The target was the ribosomal silencing factor RsfS from Bacillota: MDKENYLEIAQIAVKAIDSKRGDDIEVIKVSDITVLTDYFVIATANSNTQLKAIADEVEYKLSEAGYEPHHIEGERSEWVCLDYAGCVIHILLKQQRGFYQIERLWEDGEKINIDDIIVKE

The starting design was an 86-residue helical minibinder: PSLIDVAQMIIESEHMRKVLGRFLGLKSDEEVIDYLNEVVGESPTIVLYALQGIITKAERVAKTKKEKKEAKRAKKALYEVLEELQ

Predicted complex (target, then binder):
């Protein structure tokens, strides 16, 4: 499958997260620094209820587009990981986002501009 | 090897502790060890990506033979865990 599909997955995820008012959304292209995946999508939720709503919306919108996850972890925790092979989506509560700093662990990757992707203000 | 074994390799490496501490703004070895203990309590895929991020950075900034060897050993152990999880 072309790598264009993994970027499309990231873009759909960003839109879904934004639609549920997720914060601090980042997309990092990591294909040049790891073999595990091509893209990380990282977002912040402000409550467990919102975290679940965001994760459900991401999965729903990706399923509508024909993409199914390889794996989902942390569904009852403060850090949910939705693994779509070449795109891995991390949703964390605000406290965990600040503690783990997952985006800093991968800062050598290329940050992707998502201003054009977010359609809701 | 397990993901806990890989985390222990990071804890035992002065190089990787210093890289993690400087990289994340942690002020002491105690804070670094606490961070890693919290990481290993997460779900396996989450732990994998957190540990991979740490090891990748440590390898990229390593300058001495010892530093390179320690990062490479941890990287090899992590990939062995990945093969068994897949």
């Amino acid at each position: 499958m072309d790598k264009e599909n993994y970027l499309e997955i990231a873009q759909i995820a960003v839109k879904a997260i934004d639609s549920k008012r997720g914060d601090d959304i980042e997309v990092i292209k990591v294909s040049d620094i790891t073999v595990l995946t091509d893209y990380f999508v990282i977002a912040t939720a402000n409550s467990n209820t919102q975290l679940k709503a965001i994760a459900d919306e991401v999965e729903y919108k990706l399923s509508e587009a024909g993409y199914e996850p390889h794996h989902i972890e942390g569904e009852r925790s403060e850090w949910v990981c939705l693994d779509y092979a070449g795109c891995v989506i991390h949703i964390l509560l605000k406290q965990q986002r600040g503690f783990y700093q997952i985006e800093r662990l991968w800062e050598d990757g290329e940050k992707i501009n998502i201003d054009d992707i977010i359609v809701k203000e | 090897p397990s993901l806990i074994d890989v985390a222990q390799m990071i804890i035992e490496s002065e190089h990787m502790r210093k890289v993690l501490g400087r990289f994340l703004g942690l002020k002491s070895d105690e804070e670094v060890i606490d961070y890693l203990n919290e990481v290993v309590g997460e779900s396996p895929t989450i732990v994998l990506y957190a540990l991979q991020g740490i090891i990748t950075k440590a390898e990229r900034v390593a300058k001495t033979k010892k530093e390179k060897k320690e990062a490479k050993r941890a990287k090899k152990a992590l990939y062995e865990v990945l093969e068994e999880l897949q």

The site on RsfS spanned a sheet and the helical and loop segments around it. The binder's fourth helix lay against the strands carrying target Phe40, Glu73, Trp79, Cys81 and Val88, and reached Leu36, Trp106 and Asp108. Its second and third helices met the target stretch from Phe99 to Glu107, while its fifth touched the target loop at Val35 and Leu36.

All structures and effects described here were computed, not measured, each effect reflecting how a structure prediction model rated the interface. Every round began from the best sequence so far, called the working design.

## Round 1: Y35I and V39Y

In the binder's third helix, Tyr35 rested against target Phe99 and Tyr100 and hydrogen-bonded to the Tyr100 backbone, while Val39 also touched Tyr100. With Y35I and V39Y, the design was predicted to bind far worse and was set aside. It could no longer be placed reliably on the target. Losing one aromatic ring or crowding in another may have been responsible.

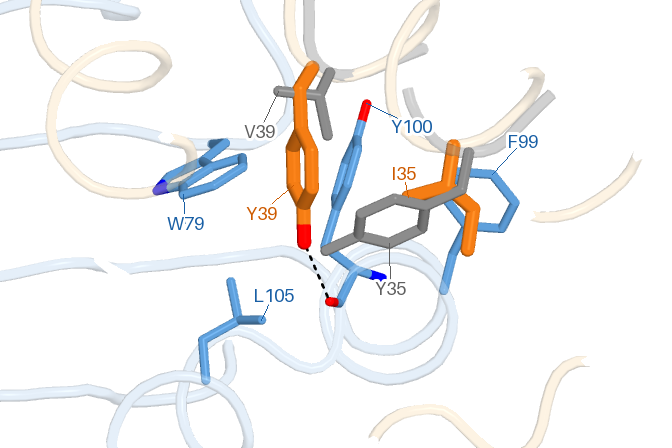
Y35I and V39Y are shown near target Trp79, Phe99, Tyr100 and Leu105, with old side chains gray, new ones orange and target residues blue. Each close-up shows one of several predicted models, with close polar atoms joined by dashes; the text counts only contacts that most of the models share.

## Round 2: A50Q

A50Q lengthened a fourth-helix residue that only grazed target Ile102 and Leu105. Predicted binding was essentially unchanged, so alanine stayed. The glutamine reached target Trp79 and Leu105 and hydrogen-bonded to the Tyr100 backbone, but binder Phe23 lost its packing. Gain and loss may have canceled.

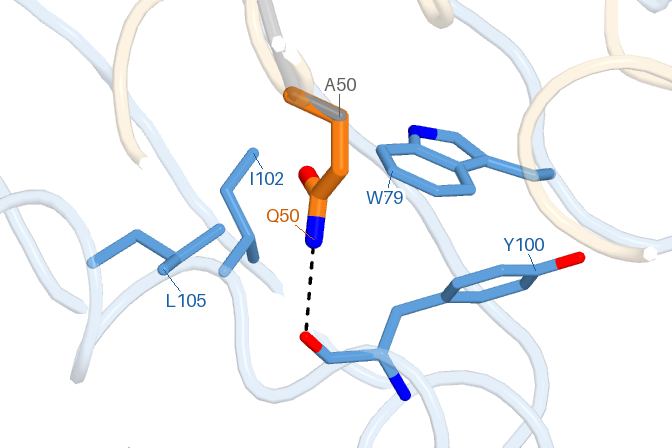
A50Q is shown among target Trp79, Tyr100, Ile102 and Leu105.

## Round 3: Q52Y

Binder Gln52, in the fourth helix, lay against target Leu36 and Trp106. Q52Y came out level in the prediction and was not kept. The tyrosine retained both neighbors and added packing and a hydrogen bond with target Thr34, which suggested that extra contact with this loop was worth little.

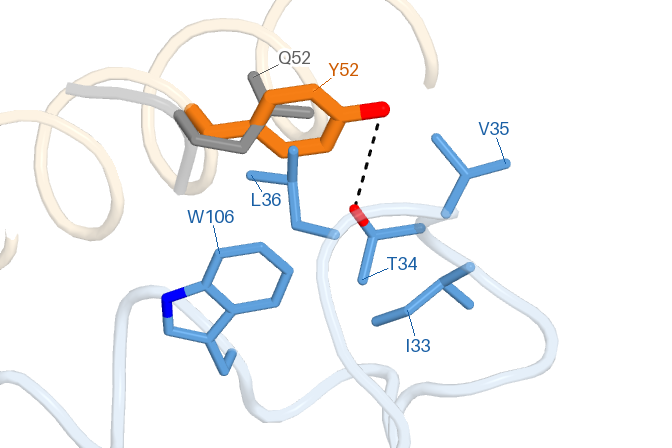
Q52Y is shown beside target Thr34, Leu36 and Trp106.

## Round 4: E38W and E42K

E38W and E42K replaced two binder glutamates. Glu38, in the third helix, touched target Phe99 and Tyr100, and Glu42, in the following loop, touched Trp79 and Tyr100. Both hydrogen-bonded to Tyr100, Glu38 through its backbone. The pair was computed to be highly unfavorable and was dropped. No dependable binding arrangement emerged, leaving added bulk and reversed charge as possible causes.

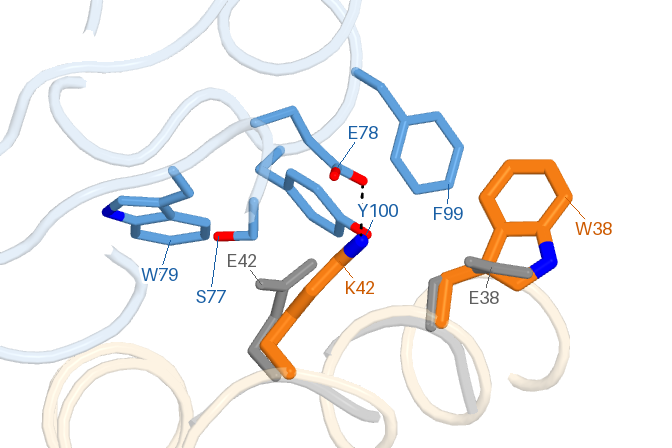
E38W and E42K are shown with target Glu78, Trp79, Phe99 and Tyr100.

## Round 5: K57R

Lys57 of the binder's fourth helix formed a salt bridge with target Asp108. K57R left predicted affinity about the same, and lysine remained. Arginine bridged to both Glu107 and Asp108 of the target, but ion pairs at a surface compete with water, which may explain why the second added little.

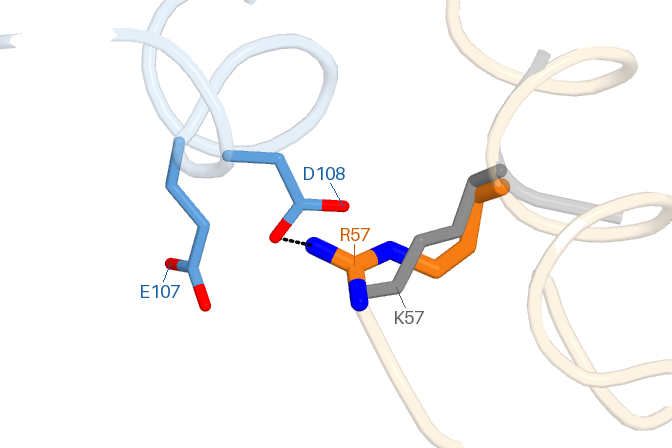
K57R is shown with target Glu107 and Asp108.

## Round 6: E38W and G53F

E38W, at the binder position facing target Phe99 and Tyr100, was combined with G53F, at a fourth-helix glycine that lightly brushed target Leu105 and Trp106. Predicted binding was much weaker, and the variant was discarded. Its placement on the target was uncertain. Sharing E38W with round 4 cast suspicion on the tryptophan, although a phenyl ring in place of glycine could also have clashed.

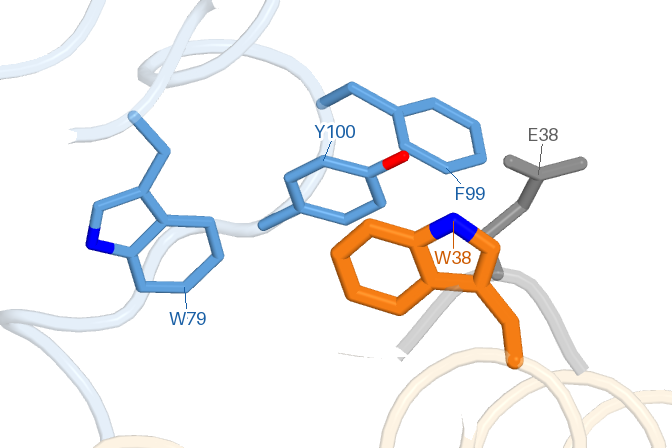
E38W is shown near target Trp79, Phe99 and Tyr100.

## Round 7: F23W

In the binder's second helix, Phe23 contacted target Arg104, Leu105 and Glu107, and its backbone hydrogen-bonded to Arg104. F23W was computed to be neutral and was not adopted. Tryptophan preserved those contacts and added hydrogen bonds to Glu107 and the Arg104 backbone, perhaps merely replacing bonds to water.

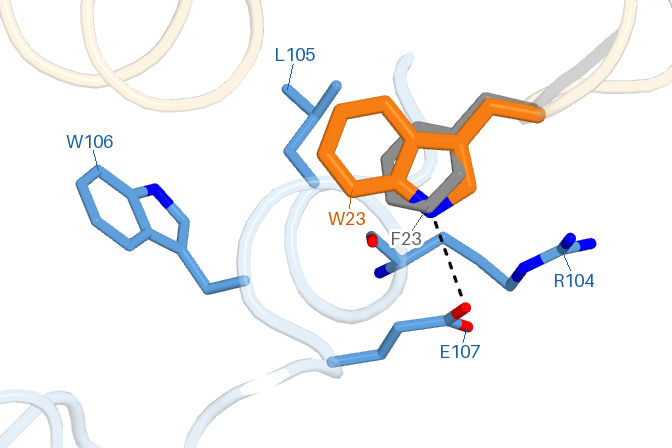
F23W is shown beside target Arg104, Leu105, Trp106 and Glu107.

## Round 8: P44L

Pro44, at the start of the binder's fourth helix, made only glancing contact with target Glu73. With P44L, predicted affinity decreased, so proline stayed. The new residue's backbone and binder Ser43 both hydrogen-bonded to Glu73, but binder Phe23 lost its packing against target Arg104 and Leu105. Proline suits the first turn of a helix, and its rigidity may have helped position this one.

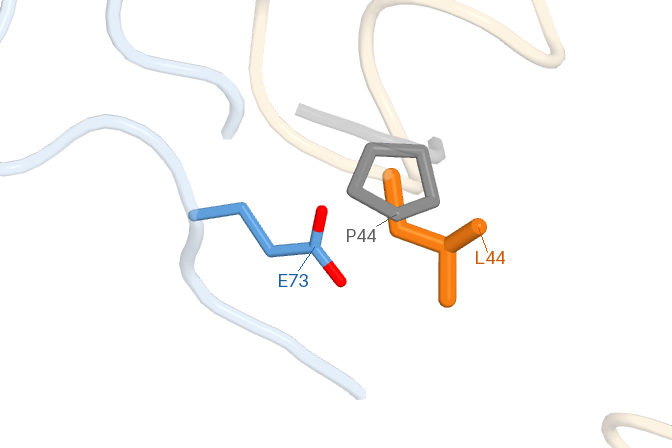
P44L is shown next to target Glu73.

## Round 9: F23Q and T45Q

F23Q removed the binder ring lying against target Arg104, Leu105 and Glu107, and T45Q replaced a fourth-helix threonine that hydrogen-bonded to target Glu73 through both side chain and backbone. The variant was predicted to bind far better and became the working design.

Gln23 gave up the ring's packing and hydrogen-bonded to the Arg104 backbone. Gln45 kept the backbone bond and packing with Glu73 but lost the side-chain bond, and binder Tyr49 gained contact with target Cys81. These modest changes did not explain so large a gain, and neither substitution could be credited alone.

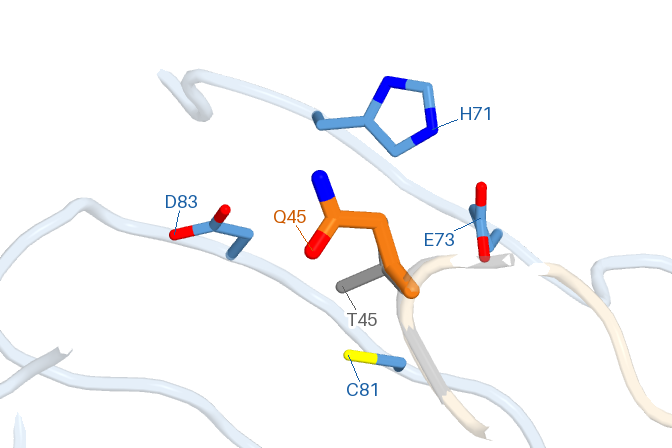
T45Q is shown with target His71, Glu73, Cys81 and Asp83.

## Round 10: I46A

Ile46, in the binder's fourth helix, pressed against Trp79 and Cys81 of the target sheet. I46A came out ahead in the prediction and was carried forward. Alanine touched only Trp79, while binder Gln45 now reached Cys81. Binder Tyr49 lost contact with Cys81, as did binder Leu48 with target Leu36. The branched isoleucine had possibly been too bulky for the helix to settle comfortably on the sheet.

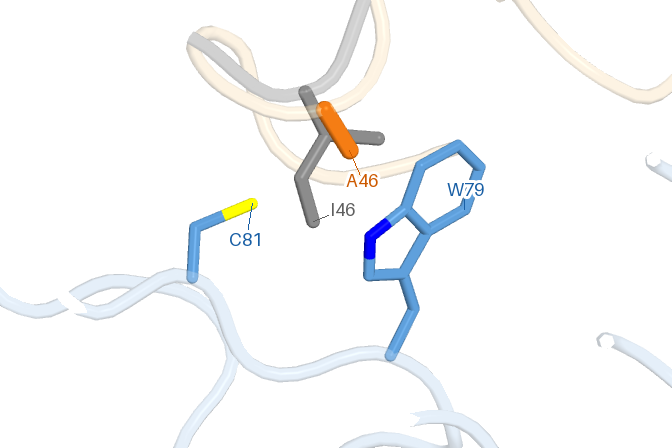
I46A is shown against target Trp79 and Cys81.

## Round 11: Q45R and Q52G

Binder Gln45 lay on target Glu73 and Cys81, and binder Gln52 on target Leu36 and Trp106. With Q45R and Q52G, predicted affinity increased, and both entered the working design.

Arg45 formed salt bridges with target Glu73 and Asp83, hydrogen-bonded to His71 and still touched Cys81. Gly52 scarcely met its former partners, while binder Gln23 shifted its hydrogen bond from the backbone of target Arg104 to that of Leu105. A long cation joining two acidic residues offered a plausible explanation, although its effect was not separated from that of the glycine.

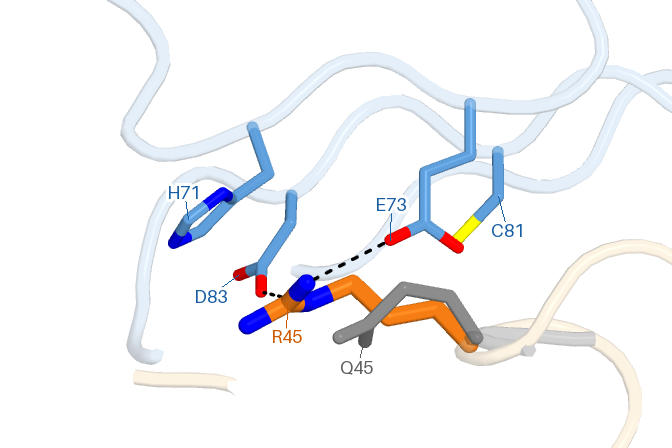
Q45R is shown among target His71, Glu73, Cys81 and Asp83.

## Round 12: L24P and V39R

L24P altered a second-helix leucine that touched target Gln101 and Leu105, and V39R replaced the valine beside target Tyr100. The variant came out far behind in the prediction and was rejected.

Pro24 made no consistent target contact, and neighboring Gln23 lost its hold on target Arg104 and Leu105. Arg39 paired with target Glu78 and hydrogen-bonded to Tyr100, while other third-helix residues made new contacts. Proline may have distorted the second helix, or arginine may have displaced the third.

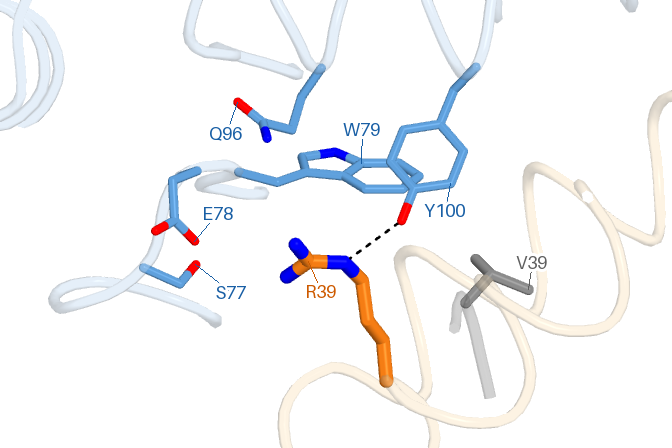
V39R is shown near target Glu78, Trp79 and Tyr100, with the old binder superimposed on the new pose.

## Round 13: Q23L

Binder Gln23 touched target Leu105 and hydrogen-bonded to its backbone. Q23L made no appreciable difference to predicted binding, and glutamine was retained. Leucine lost that bond but lay against Leu105 and Glu107, keeping its own backbone bond to target Arg104. Nonpolar contact apparently compensated for polar contact here.

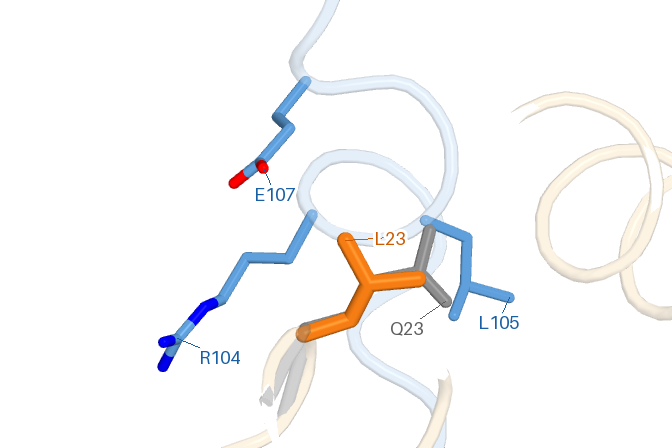
Q23L is shown beside target Arg104, Leu105 and Glu107.

## Round 14: A46L and I54W

A46L and I54W enlarged two residues of the binder's fourth helix: Ala46, which sat on target Trp79, and Ile54, which only skimmed target Leu105. Predicted binding was much weaker, and neither was kept.

Leu46 reached target Cys81 as binder Arg45 lost contact with it, and Trp54 still hardly met the target. Crowding at position 46 would agree with round 10, but the large tryptophan could also have disturbed the binder's own packing.

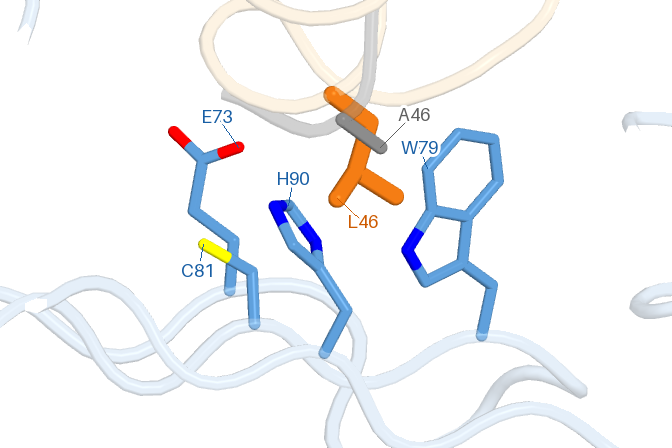
A46L is shown with target Glu73, Trp79, Cys81 and His90.

## Round 15: E42V and T56V

Binder Glu42 contacted target Trp79 and Tyr100, hydrogen-bonding to the latter, and Thr56 in the fourth helix touched target Ile33 and Trp106. Together, E42V and T56V were computed to be neutral, and the working design stood. Both valines preserved the packing, although the hydrogen bonds from binder positions 38 and 42 to Tyr100 disappeared. Those bonds therefore seemed dispensable, unless the substitutions offset each other.

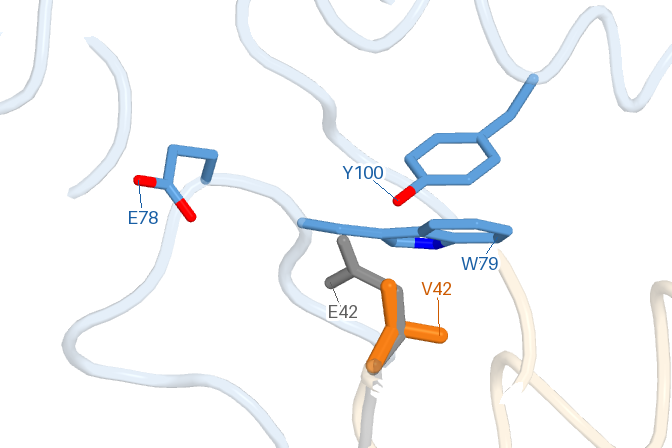
E42V is shown near target Glu78, Trp79 and Tyr100.

## Round 16: L24I and Q86M

L24I changed the binder leucine beside target Gln101 and Leu105, and Q86M changed the binder's C-terminal residue, which had marginal contact with target His71. The variant was predicted to bind about equally well and was not adopted. Ile24 kept both neighbors and added a backbone hydrogen bond to Gln101, while Met86 found no lasting partner. One change was probably too conservative to matter, and the other too peripheral.

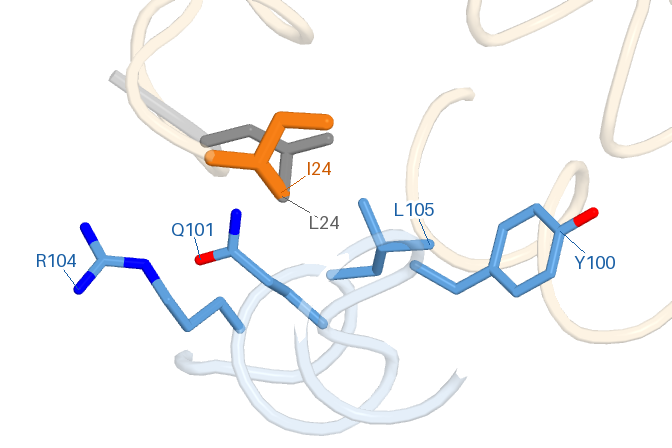
L24I is shown among target Tyr100, Gln101, Arg104 and Leu105.

## The resulting design

The best design overall was the one from round 11: PSLIDVAQMIIESEHMRKVLGRQLGLKSDEEVIDYLNEVVGESPRAVLYALGGIITKAERVAKTKKEKKEAKRAKKALYEVLEELQ

It differed from the start by F23Q, T45R, I46A and Q52G and was predicted to bind far better, with a confidently modelled interface.

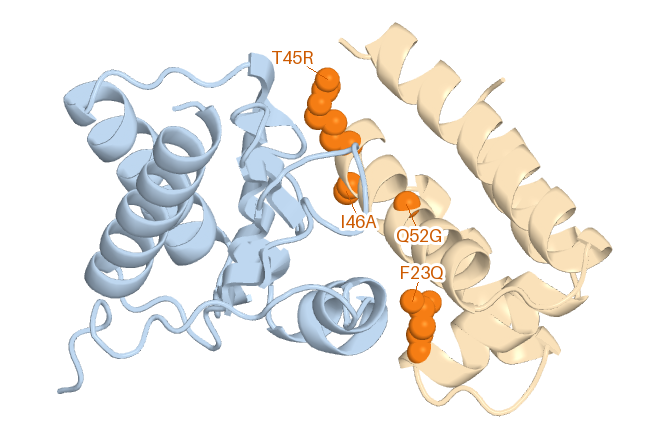
The whole final complex is shown with the target pale blue, the binder pale orange and side chains that differ from the start as orange spheres.

Against the RsfS sheet, the predictions favored a long side chain next to a small one. Binder Arg45 reached target His71, Glu73 and Asp83, while binder Ala46 sat on target Trp79. Only the alanine's benefit was shown in isolation. Further along that helix, the best design used an aromatic Tyr49 against target Leu36, Phe40 and Val88, a compact Thr56 against Ile33 and Trp106, and cationic Lys57 and Arg60 against Asp108. Positions 49 and 60 were never varied, so their roles rested on modelled contacts alone.

Around target Phe99 and Tyr100, the predictions favored keeping the binder's aromatic Tyr35, small Val39 and Glu38, with glutamate or valine tolerated at 42. Near target Leu105, they accepted leucine or isoleucine at binder position 24 and either glutamine or leucine at 23. Position 52 needed no side chain in the best design.

The predictions argued against replacing binder Pro44 with leucine. On the less certain evidence of paired substitutions, they also disfavored proline at 24, isoleucine at 35, lysine at 42 and added bulk at 38, 39, 46, 53 or 54. Extra hydrogen bonds or salt bridges from larger residues at 23, 50, 52 and 57 brought no predicted gain, suggesting that this target rewarded a comfortable fit on its sheet more than additional contacts elsewhere.